# Mutations in a minibinder against acetolactate synthase

The binder covered a surface of acetolactate synthase from a Deltaproteobacteria bacterium made up of an exposed β-strand edge, the helix beside it and their neighbouring loops. In the starting model, this 75-residue minibinder paired one of its strands with that edge and laid a helix alongside. All structures were predicted, and every effect on binding was judged by computation, not measured.

Target sequence: MEAIYENPEKPRPHLVSILVENRPGVLARVAALFSARGYNIEGLTAAHAEGPQRSRITCITMGDSQTMERIVKQLRNLVDVIGVSHGPLESSRILGREMLLVRLAGQGQMRELLEVARKFKARVISRSPGWILIEATGPGPRLASFLKALEPYGVEEVARSGPVVMPGHRRKATPNPKLARQAKAFREQASQRGLSKKQSERSE

Starting binder: SKIEIETEYFSKIVDTRSEAQDAGFEALENFARKNNLERITDPRTSYSASFELEKDEETGKWRVRAQAVITKIVN

Structure prediction before any mutation:
């Protein structure tokens, strides 16, 4: 009973997914918002989304509920932002995956290193005299455990994609008439073509 | 089909988290500009970029690691 209004909500990790028009300046405007307001992020990924003119910016930021609502509201007002989704990362309903690339020296301990990689279902991507490059994918906590297990073997470089996430269940879409129109047009075109799986297979 | 992959990498150690975060955003902007990614309209070309921040607990300094990967599918 006493918790809701009298306890400040503790900051916790939130996932933010920002769908944007892929135009010059959009990332800079997102960056300026985070910098000017002092919002901290743990990491950020930007990649093309549905179609070549769209990108999705995904990040994890620390905040309480009031801070997150303010961040989301401010993001939605930016030029070229189509829509913003967010939610607490600790929720068991979030499907988050990340890719990790790790370069290691691998000297004198290669057999043990490869055993660790096998236990985490990691893949050797490249191997040269003096170093080895390993890829792993999975939930963030699993990748953190993998990195910790690799520390004895001389980690030289780490590249992380940042999390790609979506809710573990269907959720109500953020209201955005422009996005809704575009999604409708895309579905209608795909249905008309009979879903271009055959066309994709020609490329293979 | 054949996949062509181009990569960019940036790493820097700075004194504060705020400096590391700013450097991460700047690196991503530089990757995009260097690779003309805002002009890529081919649906068989994808761009992804990311940065991550890490504190060195022993020195108290911050490291940013940023990368971009351009994947092109060629028939």

Each variant was made from, and compared with, the incumbent, meaning the best design up to that point. All mutations were in the binder.

## Phe25→Glu and Phe51→Asn

Binder Phe25, in the helix, lay against target Ala31, Phe34, Ile41 and Leu44. Binder Phe51, in the pairing strand, shared the last two and made backbone hydrogen bonds with Leu44. Here the two mutations sharply lowered predicted binding. No reliable complex emerged, probably because polar groups suited this hydrophobic patch poorly, although the two effects could not be separated.

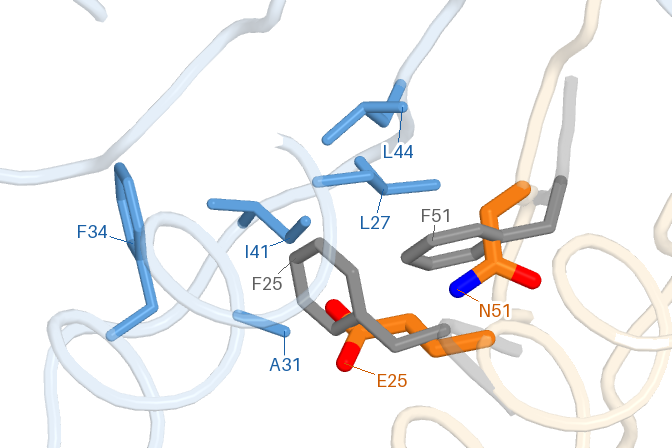
Phe25→Glu and Phe51→Asn, overlaid on the earlier pose near target Leu27, Ala31, Phe34, Ile41 and Leu44, with old side chains gray, new ones orange and target residues blue. In every panel, a dashed line is a polar contact in that particular model; a bond that most other predictions lack is treated as absent in the text.

## Gln21→Leu and Ser50→Tyr

The binder's helical Gln21 hydrogen-bonded to the backbone of target Tyr39 and Ile41, while its strand residue Ser50 touched target Thr45. Where both were replaced, modelled affinity slipped, and the binder's placement became uncertain. Leucine cannot form side-chain hydrogen bonds, and tyrosine may have been too bulky; either could have been responsible.

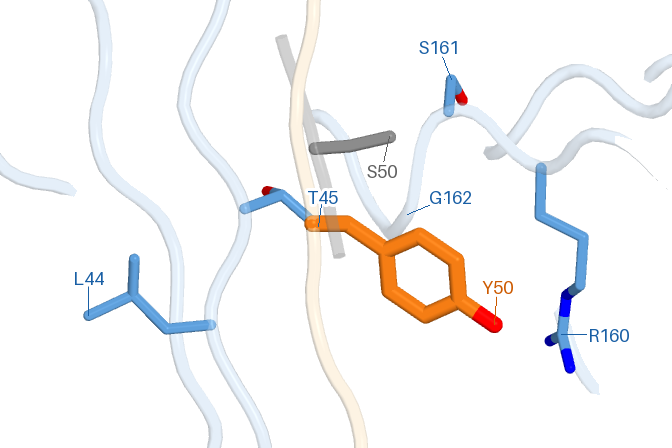
Ser50→Tyr near target Leu44, Thr45 and Arg160.

## Arg17→Lys, Asp22→Glu and Leu28→Asn

In the binder helix, Arg17 touched target Asn40, hydrogen-bonded to the Ile41 backbone and formed a salt bridge with Glu42. Binder Asp22 hydrogen-bonded to target Ser35, and binder Leu28 grazed target Leu27 and Leu44. With all three mutated, predicted binding suffered badly, and no dependable arrangement was found. Charges were conserved, so altered hydrogen-bond geometry or the loss of the nonpolar leucine may have been the cause.

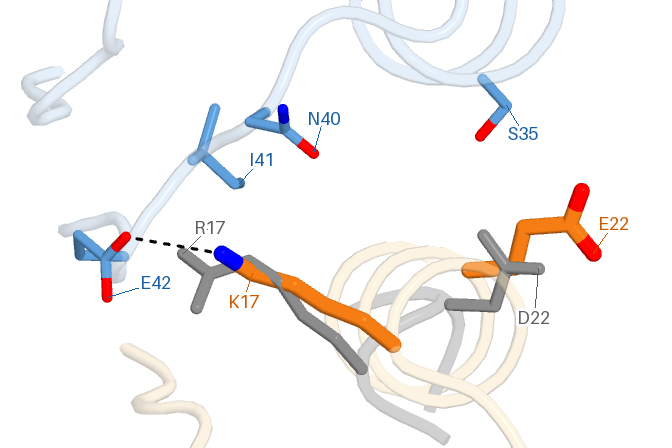
Arg17→Lys and Asp22→Glu near target Ser35, Asn40, Ile41 and Glu42.

## Phe51→Val

This mutation changed only the binder's strand phenylalanine, which rested on target Ile41 and Leu44. The computed verdict was an impaired binder, with no well-defined docking. Valine is hydrophobic and favors strands, so the patch probably needed the ring's reach as well, which the earlier asparagine also lacked.

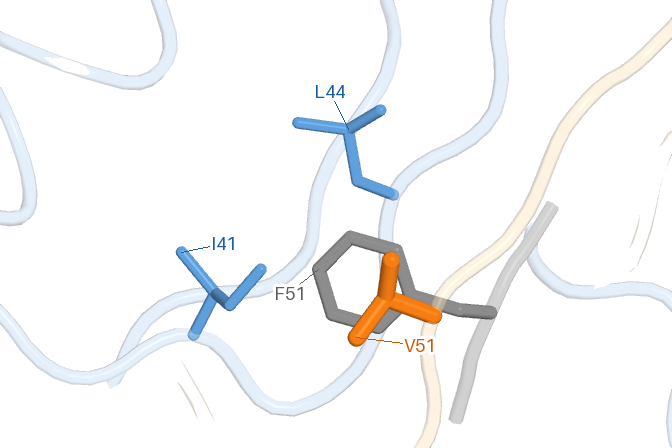
Phe51→Val beside target Ile41 and Leu44.

## Ala49→Leu

Binder Ala49 paired through its backbone with target Ala46. The mutation was predicted to favor complex formation, and this variant became the incumbent. Leu49 kept the pairing while the binder settled into a different position. In a binder loop, Glu38 gained hydrogen bonds to the backbone of target Gly25 and Leu27, and Arg39 met target Pro24. The benefit may therefore have been indirect.

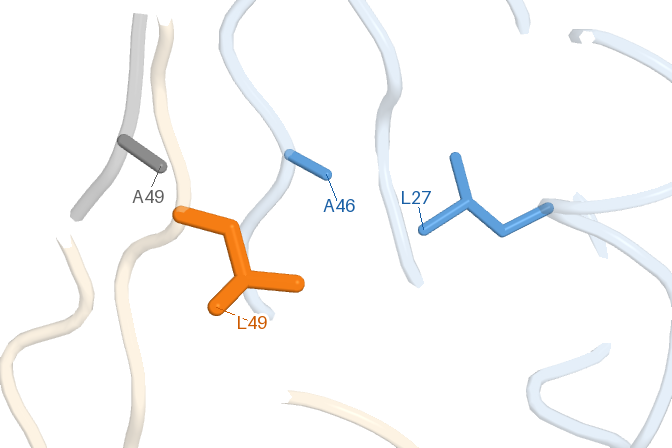
Ala49→Leu near target Leu27 and Ala46.

## Tyr9→His, Ala32→Thr and Ser48→Ala

Binder Tyr9, in the first strand, and Ala32, in the helix, had no consistent target contact. Binder Ser48 brushed target Thr45, Ala46 and Ala47. The prediction was that these mutations together strengthened binding, and all were carried forward. His9 remained uninvolved, Thr32 lightly touched target Leu27, and Ala48 brushed the two target alanines. Such faint contacts did not explain the gain.

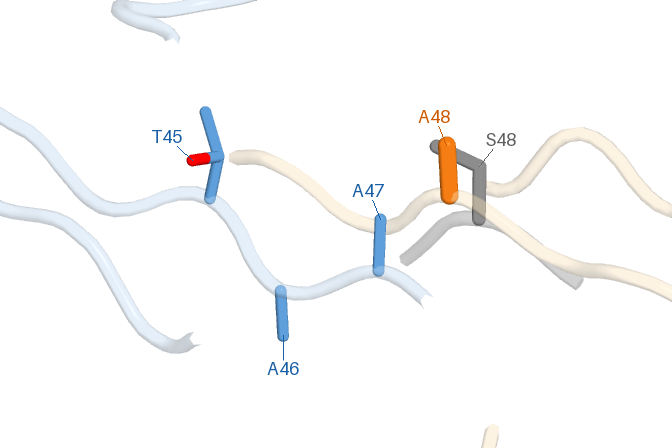
Ser48→Ala beside target Thr45, Ala46 and Ala47.

## Arg17→His and Leu49→Gln

Binder Arg17 bonded to the backbone of target Ile41 and formed a salt bridge with Glu42. Binder Leu49 by now both paired with and rested against target Ala46. Here the mutations raised predicted binding, giving a new incumbent.

His17 gave up the salt bridge, which was apparently dispensable, but kept the hydrogen bond and touched target Asn40. Gln49 preserved the leucine's contacts. Binder Tyr47 traded a hydrogen bond to target Asn22 for backbone pairing with His48. The longer strand pairing may have helped, but neither mutation could be credited alone.

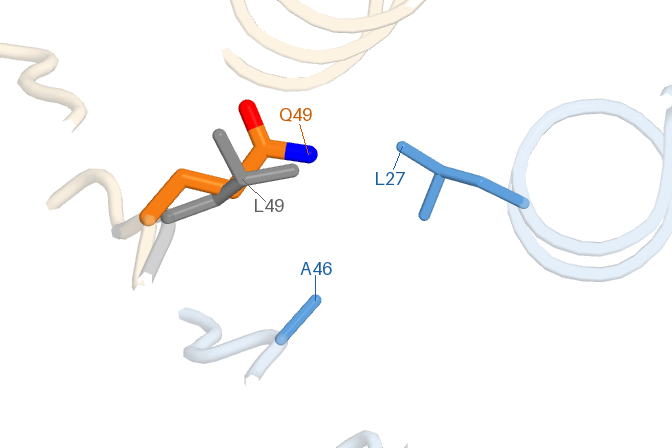
Leu49→Gln near target Leu27 and Ala46, with the old binder overlaid on the new pose.

## Glu54→Arg

Binder Glu54, farther along the pairing strand, made no lasting target contact. Where its charge was reversed, predicted affinity was preserved, and the incumbent stayed. Arg54 also found no partner, which probably explained the indifference.

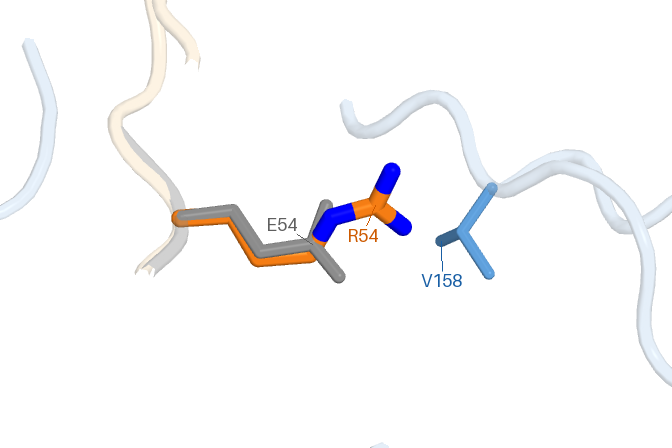
Glu54→Arg near target Val158, with the old binder overlaid on the new pose.

## Phe25→Trp

Binder Phe25 occupied the patch formed by target Ala31, Phe34, Ile41 and Leu44. With tryptophan there, modelled binding suffered. The larger ring kept those contacts and reached target Leu27 and Val30, but binder Phe51 lost touch with target Gly43. The extra bulk may have disturbed the neighbouring strand, outweighing the added contact.

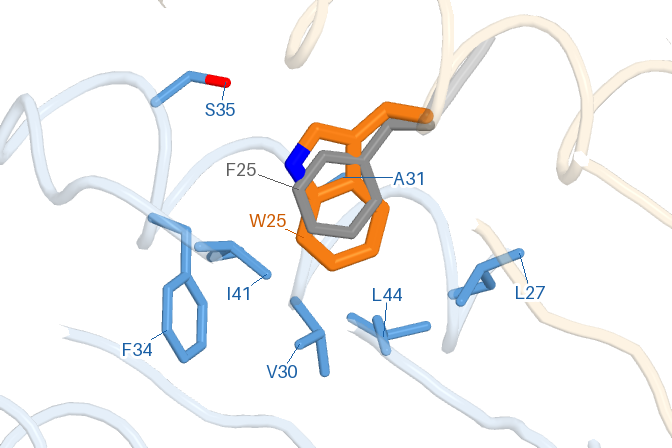
Phe25→Trp among target Leu27, Val30, Ala31, Phe34, Ile41 and Leu44.

## Glu38→Thr and Lys55→Ser

Binder Glu38 lay along the target from Asn22 to Val26 and hydrogen-bonded to the backbone of Gly25, Val26 and Leu27. Binder Lys55, in the pairing strand, had no regular partner. This variant was computed to be an impaired binder.

Thr38 reached only target Asn22, Arg23 and Pro24 and lost the hydrogen bonds, while Ser55 remained free. Binder Arg39 and Phe51 also lost contacts, although the binder helix gained some at target Leu27 and Ala28. Glutamate had probably capped the exposed backbone amides at the start of the target helix, making its loss the likelier, though unisolated, cause.

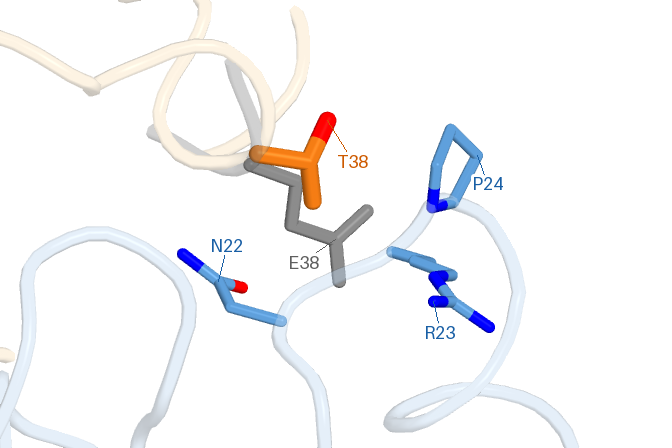
Glu38→Thr beside target Asn22, Arg23 and Pro24, with the old binder overlaid on the new pose.

## Arg39→Trp, Asp42→Met and Gln49→Thr

In the binder loop, Arg39 touched target Pro24 and Asp42 had no stable contact; in the strand, Gln49 paired with target Ala46. The combination was predicted to strongly disfavor complex formation.

Trp39 lay against target Arg23 and Pro24, Met42 reached His48, and Thr49 added a hydrogen bond to the Ala46 backbone. Despite these and other gains, binder Phe25 lost target Phe34, and binder Glu38 lost both its contact with Arg23 and its bond to Gly25. The new contacts may have come at the expense of more valuable ones.

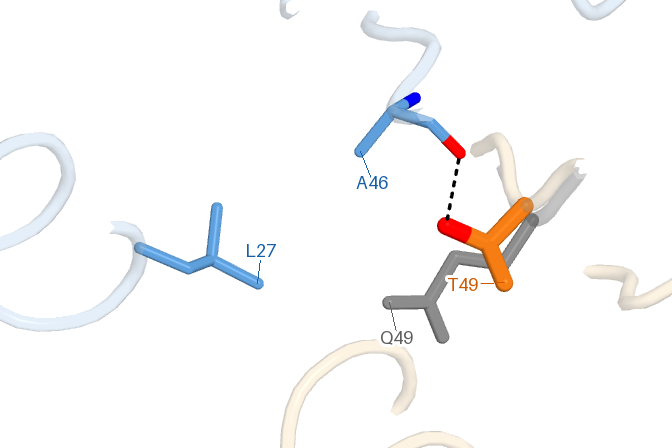
Gln49→Thr near target Leu27 and Ala46.

## Gln49→Glu

Binder Gln49 paired with and leaned on target Ala46. The models suggested that glutamate weakened binding greatly. The backbone pairing survived, but the side-chain contact did not, and the binder moved. Its Phe25, Leu37 and Ser46 lost contacts with target Phe34, Asn22 and His48, respectively. Since glutamate and glutamine are nearly the same shape, the likely cost was a charge close to the nonpolar target residues Leu27 and Ala46.

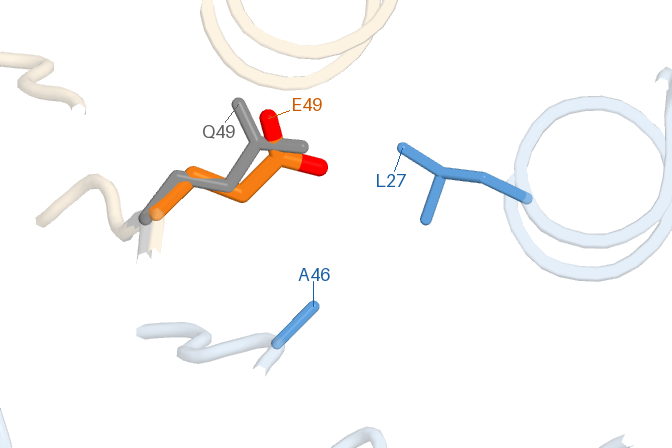
Gln49→Glu near target Leu27 and Ala46, with the old binder overlaid on the new pose.

## Ile5→Glu

Binder Ile5, in the first strand, rested against target Ala144 and Lys148. Here the mutation kept predicted binding steady, and it was not adopted. Glu5 formed a salt bridge with target Arg160 instead, which perhaps offset the lost packing.

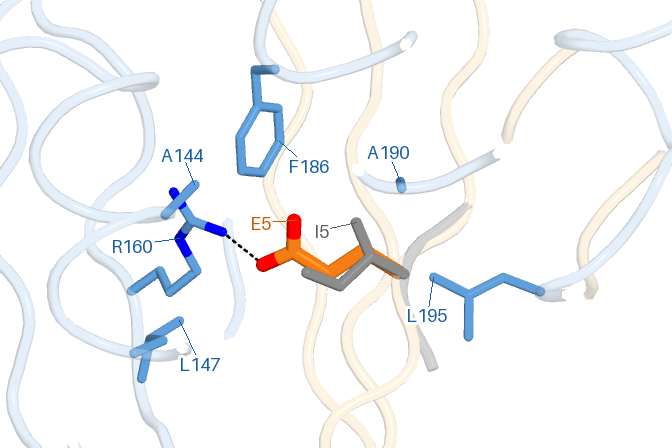
Ile5→Glu near target Ala144, Leu147 and Arg160, with the old binder overlaid on the new pose.

## Leu37→Ser

Binder Leu37, in the loop, hydrogen-bonded through its backbone to target Asn22. Where serine replaced it, computed affinity slipped. That bond remained, but the binder was displaced: its Ser46 lost target His48, and its Tyr47 lost target Ala46 and Ala47. Leucine may have supported the loop from within the binder.

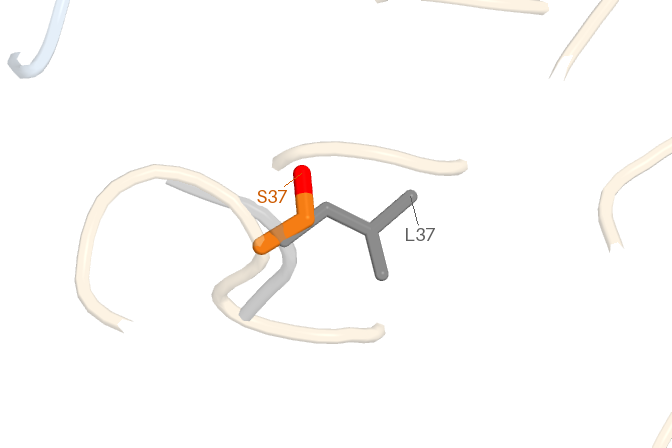
Leu37→Ser, with the old binder overlaid on the new pose and no target residue close enough to draw.

## Lys55→Met and Trp62→Leu

Neither binder Lys55 nor Trp62, in the second and third strands, engaged the target consistently. Predicted binding was essentially unaffected by their replacement, and the incumbent was retained. The binder moved, but both new residues stayed out of contact, presumably explaining the tolerance.

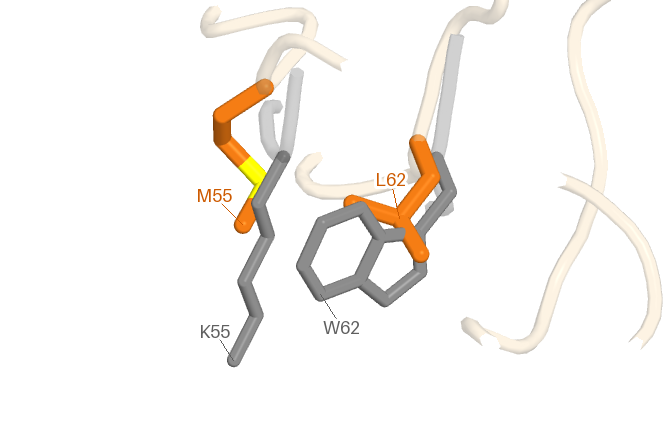
Lys55→Met and Trp62→Leu, with the old binder overlaid on the new pose and no target residue close enough to draw.

## The final design

The best design carried Tyr9→His, Arg17→His, Ala32→Thr, Ser48→Ala and Ala49→Gln, the last by way of leucine. Its interface was modelled with confidence, and it was predicted to bind far better than the starting design.

Final binder: SKIEIETEHFSKIVDTHSEAQDAGFEALENFTRKNNLERITDPRTSYAQSFELEKDEETGKWRVRAQAVITKIVN

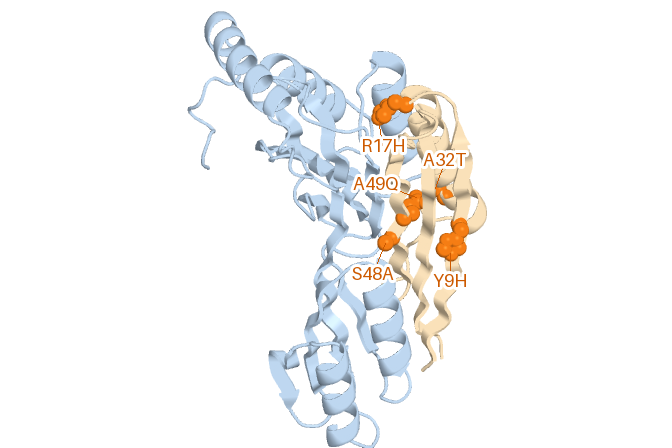
The final complex, with the target pale blue, the binder pale orange and side chains that differ from the start as orange spheres.

## What the target wants from a binder

The predictions favored a strand that paired through binder positions 47, 49, 51 and 53 with target His48, Ala46, Leu44 and Glu42, respectively. They favored phenylalanine at binder positions 25 and 51 over the hydrophobic patch around target Ile41 and Leu44, and leucine or glutamine at position 49.

Around this core, the preferred design used binder Glu38 to bond to the backbone at the start of the target helix, with Leu37 beside it. Binder His17, Gln21 and Asp22 supplied hydrogen bonds to target Ile41, Tyr39 and Ser35. The evidence for these polar residues came only from combined mutations. Binder positions 5, 54, 55 and 62 tolerated the changes tried.

The predictions argued against glutamate at binder position 49, tryptophan at 25, valine at 51, serine at 37 and polar replacement of both phenylalanines. Added contacts did not pay off when the existing ones at the hydrophobic patch or the target's helix tip were disturbed.